# Designing a minibinder against a DUF5655 domain

The chemical problem at this site was how to cover exposed nonpolar side chains while satisfying the polar groups around them. The target, a DUF5655 domain-containing protein from Spirochaetia, presented valines, a methionine and aromatic rings on its strands, among charged residues and polar loops.

Target sequence: MDIQTFFASFPESYKIYLVVNEVIDALGPSVVQITTSQIRYTASHHFAYLWIPGRYQKGRVAPLVLSIPLPYVDATVEWKEVVEVSPKVFMHHKELWTSSDLDHRLVHILRSSYAQ

The starting binder, 93 residues long: MSIISEVLERLDIDADNVDLESLEYFIQELREAREAGAPISEFKEISRQFARGFFPQASSEALDEILDAKEEAGDLGEVIDDEAEELRRRRAQ

The predicted pose of the binder on its target:
């Protein structure tokens, strides 16, 4: 699947994705993999995921969600949800209603995941 | 078809998005619950917790239906053991 197909019915999500992707490119080298449900970013490990809530949920939902795995629970960002998926992995979900939600605190956490 | 693959297919989610260590932990939690004689509701809670981490769009109804079907068929223990063996094989590669 390619980016155009992934965002075909979701132009608002695409606009936010462009900003997120630019920030992630600035972190350093990574591999992007686009699946039916998610965009996955990989460096030393899978460090970020993007997905579109509106593909699966009705009503007013965020255009995009950024999910960041960390080996700890972060308290500096106001997360939608933090899920312990194992003793070593805490998945942090952040709703992105606009590109301004990708603020300096969130970028810092994203850089931390990238560096793990 | 593995239970993980069946769940993901039902939810239209790519299994490649989940790292091997998290999958192994999920399966080990299910095995420990089985060995403890836990009720089906504990298996469902373990599965829902895992799904929220990697499949935030996942419907708990679909997960519950799959687990109920495996328990009713008497397959749940064997399915869990099959998943554990598959993950061991993947780690050896």
């Amino acid at each position: 699947m390619d980016i155009q197909t992934f965002f075909a019915s979701f132009p608002e999500s695409y606009k936010i994705y462009l900003v997120v992707n630019e920030v992630i490119d600035a972190l350093g080298p990574s591999v992007v993999q686009i699946t039916t449900s998610q965009i996955r970013y990989t460096a030393s490990h899978h460090f970020a995921y993007l997905w579109i809530p509106g593909r699966y949920q009705k009503g007013r939902v965020a255009p995009l969600v950024l999910s960041i795995p960390l080996p700890y629970v972060d308290a500096t960002v106001e997360w939608k949800e933090v899920v312990e998926v194992s003793p070593k992995v805490f998945m942090h979900h952040k709703e992105l209603w606009t590109s301004s939600d990708l603020d300096h605190r969130l970028v810092h956490i994203l850089r931390s995941s990238y560096a793990q | 078809m593995s239970i993980i693959s069946e769940v993901l297919e039902r939810l239209d989610i790519d299994a490649d998005n989940v790292d091997l260590e998290s999958l192994e932990y999920f399966i080990q939690e299910l095995r420990e619950a089985r060995e403890a004689g836990a009720p089906i509701s504990e298996f469902k809670e373990i599965s829902r917790q895992f799904a929220r981490g990697f499949f935030p769009q996942a419907s708990s109804e679909a997960l519950d239906e799959i687990l109920d079907a495996k328990e009713e068929a008497g397959d749940l223990g064997e399915v869990i053991d099959d998943e554990a063996e598959e993950l061991r094989r993947r780690r050896a590669q």

Each round made substitutions in the best design so far, called the reference. All structures and changes in binding came from computation, not experiment.

Round 1. Y25A/G53V/P56E decreased predicted affinity. In the reference, binder Y25 lay against target V85, S86 and P87, P56 against target W51 and H93, and G53 grazed the strands. The variant could not be placed reliably. Lost ring contacts or crowding at the glycine could each have been responsible.

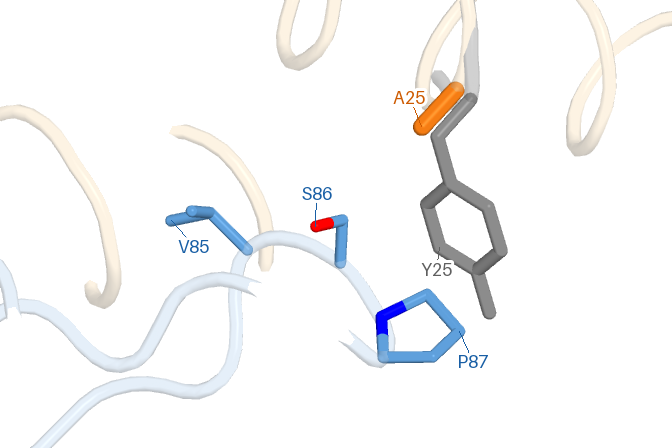
Y25A overlaid on the reference pose, with the old side chain gray, the new one orange and target V85, S86 and P87 blue. Dashes in these pictures mark polar contacts in a single prediction; the description keeps to bonds found in a majority of the models.

Round 2. With F54L/P56N, predicted binding was weaker. F54, in binder helix 3, had covered target V85 and M91 and made a backbone hydrogen bond to Q38. No dependable pose emerged, but the smaller leucine and polar asparagine may have covered the nonpolar surface less well.

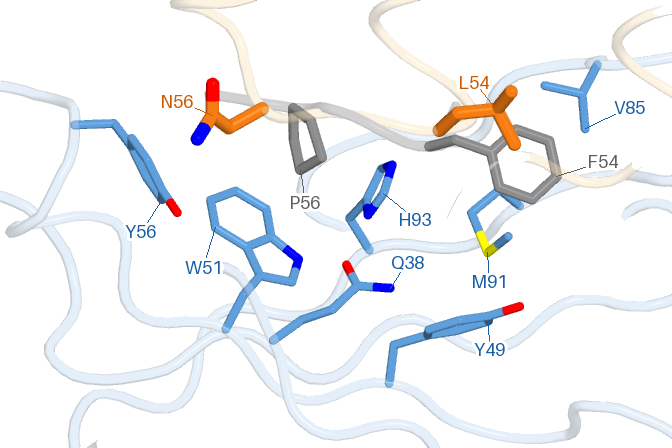
F54L/P56N with target Q38, W51, V85, M91 and H93.

Round 3. D12E/E21P left predicted affinity about the same, so the reference stayed. Either acid at binder position 12 only brushed target T36 and S37. Proline removed the salt bridge from binder E21 to target K88, suggesting that this pair contributed little, as is common when water competes for the charges.

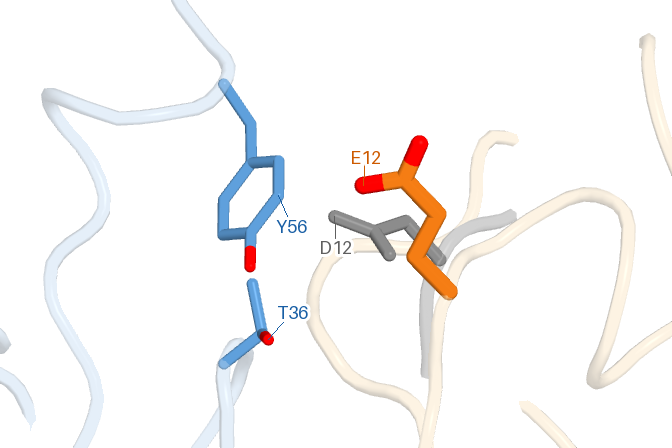
D12E with target T36 and Y56.

Round 4. Q49M made no appreciable difference to predicted binding and was not kept. In helix 3, the binder's glutamine had rested on target V83 and hydrogen-bonded to the backbone of E84. Methionine lost that bond and only skimmed V83, so neither contact appeared essential.

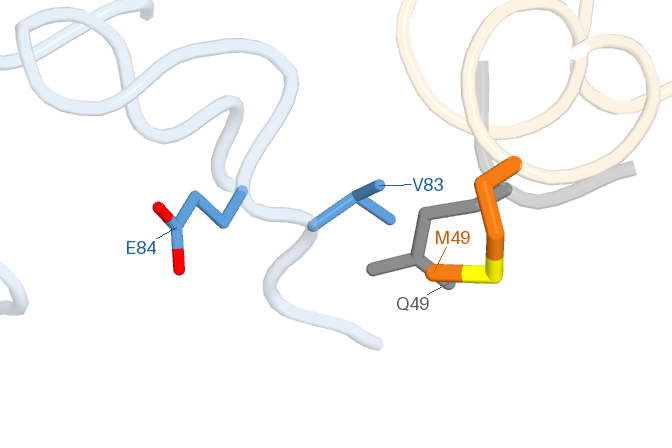
Q49M with target V83 and E84.

Round 5. Predicted affinity decreased with E21W/G53D, and the binder's placement became uncertain. Losing the bridge to target K88 had already been tolerated. That cast suspicion on putting a charge at binder position 53, beside target V83, V85 and M91, although the bulky tryptophan could also have interfered.

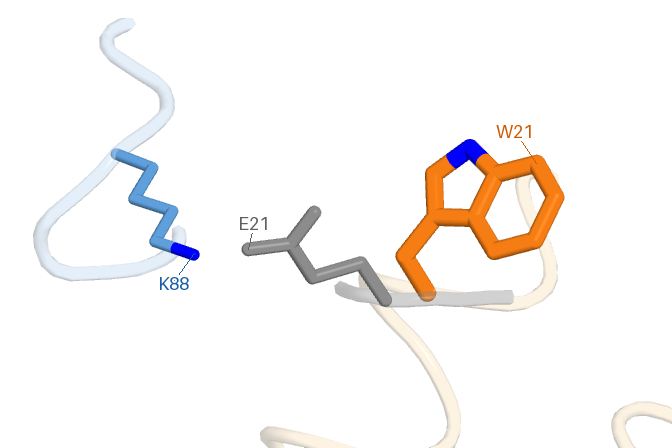
E21W overlaid on the reference pose, with target K88.

Round 6. After D12N/P56A/Q57E, predicted affinity was essentially unchanged, and the reference stood. Binder position 12 remained marginal, while alanine gave up proline's contacts with target W51 and H93. Binder residue 57 traded packing against target W51 and Y56 for a salt bridge to K80, which may have offset the losses.

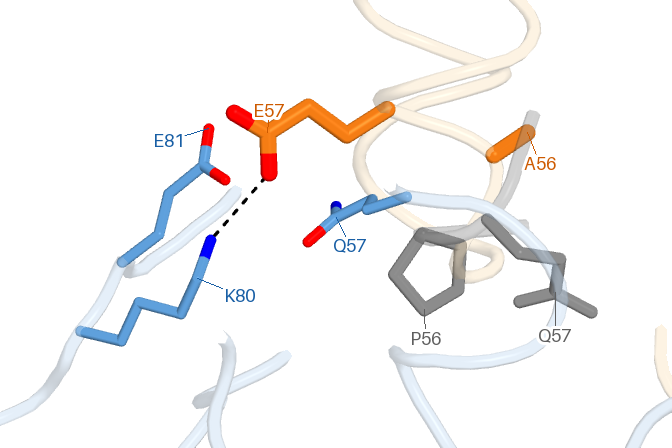
P56A/Q57E with target Q57, K80 and E81, the old binder overlaid on the new pose.

Round 7. Y25S/F54L/P56F weakened predicted binding and gave no trustworthy complex. The binder lost the aromatic rings that had met target V85, S86, P87 and M91. A new ring at position 56 apparently could not compensate, though the individual effects were not separable.

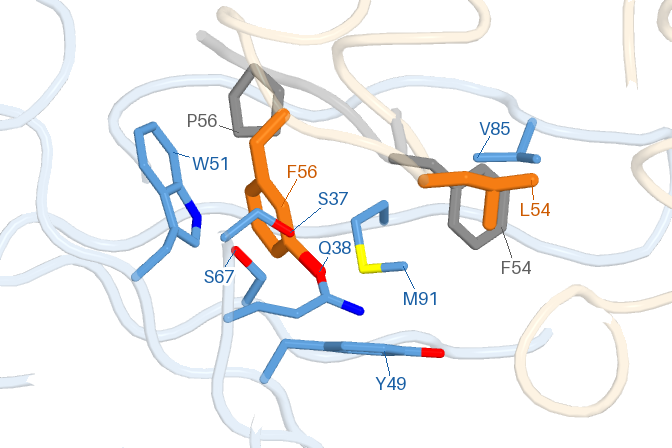
F54L/P56F with target Y49, W51, V85 and M91.

Round 8. S22W/G53I lowered predicted affinity. Both small binder residues had sat just within reach of target V85, S22 from helix 2 and G53 from helix 3. Larger side chains may have held the helices off the strands, but there was no reliable pose to confirm this.

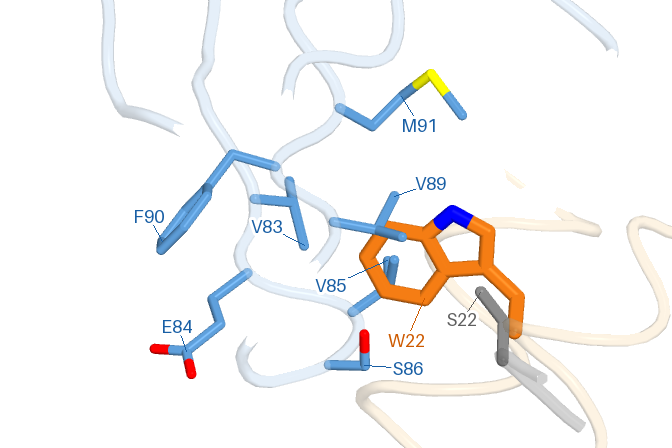
S22W overlaid on the reference pose, with target V85, S86, V89 and M91.

Round 9. Predicted binding was weaker for D12Y/D14N/F50Y, whose position on the target was unresolved. Binder D12 had grazed target T36, S37 and Y56, D14 had leaned on T35, and F50 had just reached V85. Removing the loop's charges or bringing a hydroxyl near valine might have hurt, but these light contacts settled nothing.

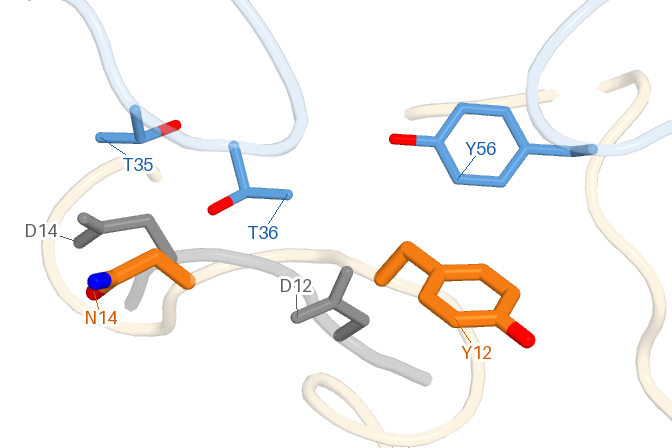
D12Y/D14N with target T35, T36 and Y56.

Round 10. N17Y/G53E/F54M brought a decrease in predicted affinity. Binder loop residue N17 had hydrogen-bonded to target Q38 and Y49, and no credible arrangement replaced the old one. Added bulk in that loop, a charge beside the target's valines and loss of the F54 ring were all plausible causes.

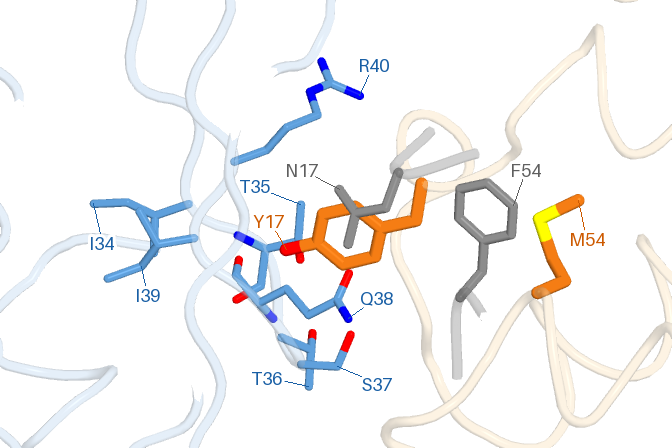
N17Y/F54M overlaid on the reference pose, with target I34 through R40.

Round 11. N17S/E83D increased predicted affinity and became the reference. Serine only brushed target Q38, giving up asparagine's bonds to Q38 and Y49, while binder position 83, in helix 5, had no lasting target contact before or after. The contacts did not explain the gain, and neither substitution could be credited alone.

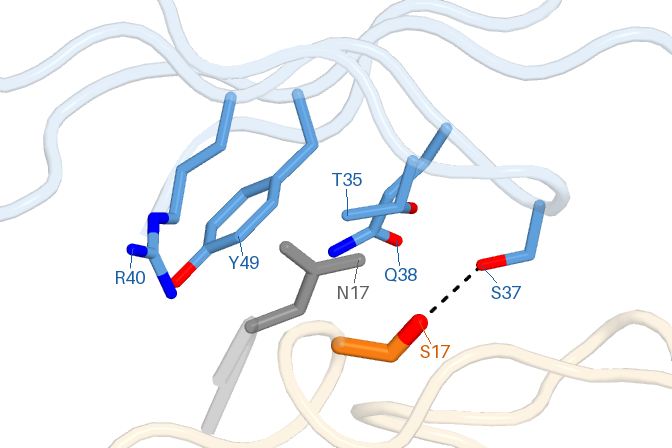
N17S with target Q38, R40 and Y49.

Round 12. With L11F, predicted binding was stronger, and the substitution was carried forward. The leucine in binder helix 1 had not engaged the target. Phenylalanine lay against target Y56 and made a backbone hydrogen bond to S37, while binder D14 gained a salt bridge to target R40. Pairing the aromatic rings probably helped seat the adjoining loop.

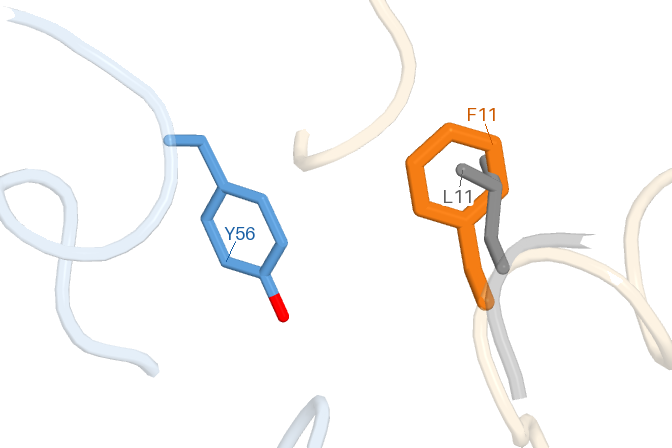
L11F with target Y56, the old binder overlaid on the new pose.

Round 13. A51M decreased predicted affinity relative to the new reference. Neither side chain at this helix 3 position held a target contact, so the interface offered no explanation. Methionine may have disturbed the binder's own packing.

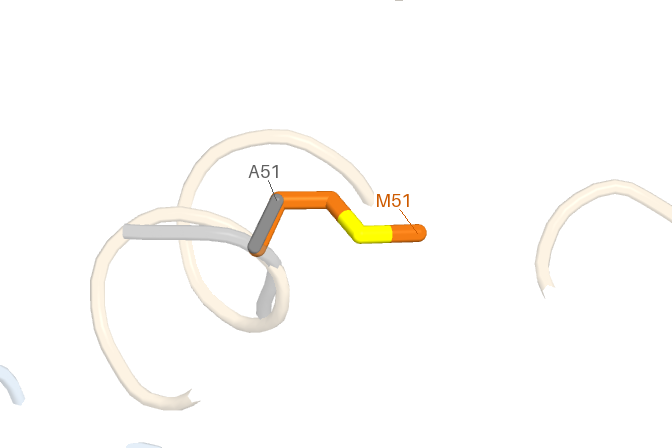
A51M, with no target residue near enough to draw.

Round 14. Predicted binding was much weaker after L8F/S22A/D75T. Binder position 22 lost its faint contacts with target V85, S86 and V89, positions 8 and 75 stayed off the interface, and binder R52 gained packing against target E81. Such modest changes hardly explained the large loss, which might have arisen within the fold.

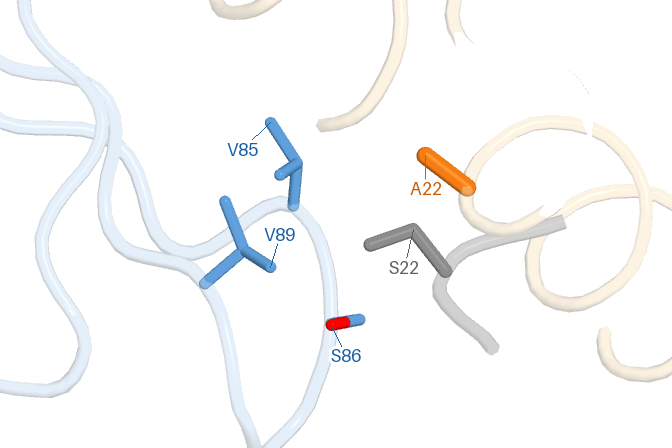
S22A with target V85, S86 and V89.

Round 15. I4L/E6A/Q28E produced a large increase in predicted affinity and became the reference. None of these positions, in helices 1 and 2, contacted the target consistently. Elsewhere, binder D12 switched its hydrogen bond from target T36 to Y56, and E21 gained a hydrogen bond and packing with target S86. Binder R52 left target V83, and binder Q57 lost its bond to the target's S37 backbone. The substitutions may together have adjusted how the helices sat.

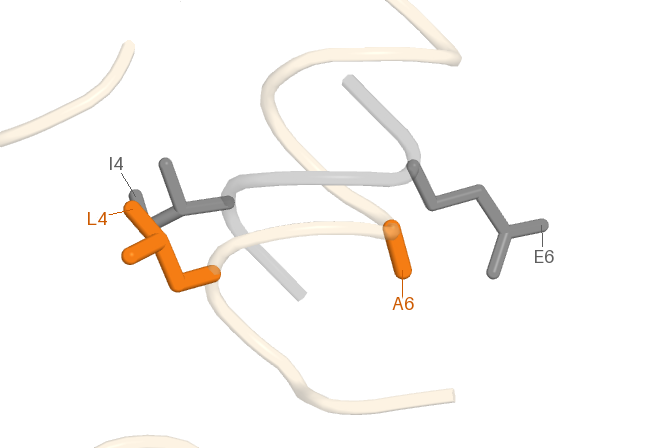
I4L/E6A, with no target residue near enough to draw.

Round 16. E21R/Y25R/Q57R sharply decreased predicted affinity and left no reliable pose. Binder E21 had engaged target S86, K88 and V89, Y25 had covered S86 and P87, and binder Q57 had hydrogen-bonded to the target's own Q57. The arginines may have broken these contacts and been repelled by target lysines such as K88.

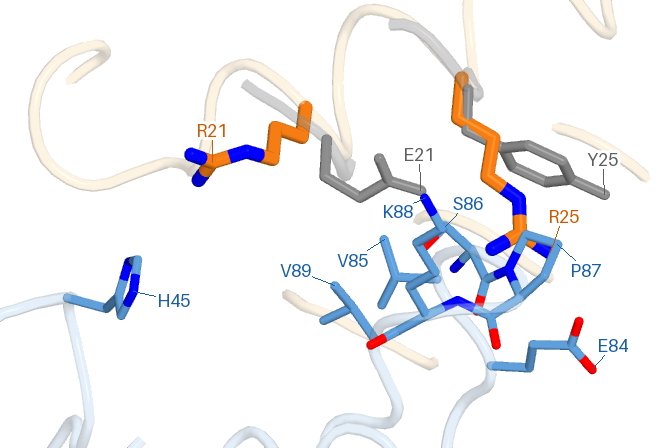
E21R/Y25R overlaid on the reference pose, with target S86, P87, K88 and V89.

The best design came from round 15 and carried I4L/E6A/L11F/N17S/Q28E/E83D. Its interface was modelled with confidence, and its predicted binding was far stronger than at the start.

Final sequence: MSILSAVLERFDIDADSVDLESLEYFIEELREAREAGAPISEFKEISRQFARGFFPQASSEALDEILDAKEEAGDLGEVIDDDAEELRRRRAQ

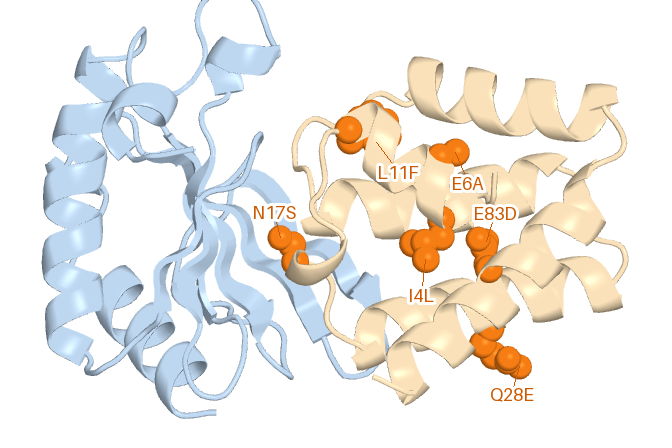
The whole final complex, with the target pale blue, the binder pale orange and side chains differing from the start as orange spheres.

What, then, did this target want? The predictions favored a nonpolar center, with binder F54 on target V85 and M91, F55 on W51 and Y56, P56 on W51, V65 and H93, and Y25 on S86 and P87. Around it they favored acidic and small polar side chains: binder D12 bonded to target Y56, D14 to R40, E21 to S86 and, in the final model, S17 to Q38 and R40. Phenylalanine at binder position 11 was the only gain isolated to one substitution, although its contact with target Y56 was not among those of the final interface.

The predictions also favored keeping G53, Y25 and F54, with the caveat that these were only ever replaced alongside other residues. They argued against bulk at binder position 51 and against arginines at 21, 25 and 57 together, whereas Q49M and the variant containing P56A were tolerated. Large predicted shifts in both directions came from positions with little or no target contact, so the residues behind the binding face deserved as much attention as those on it.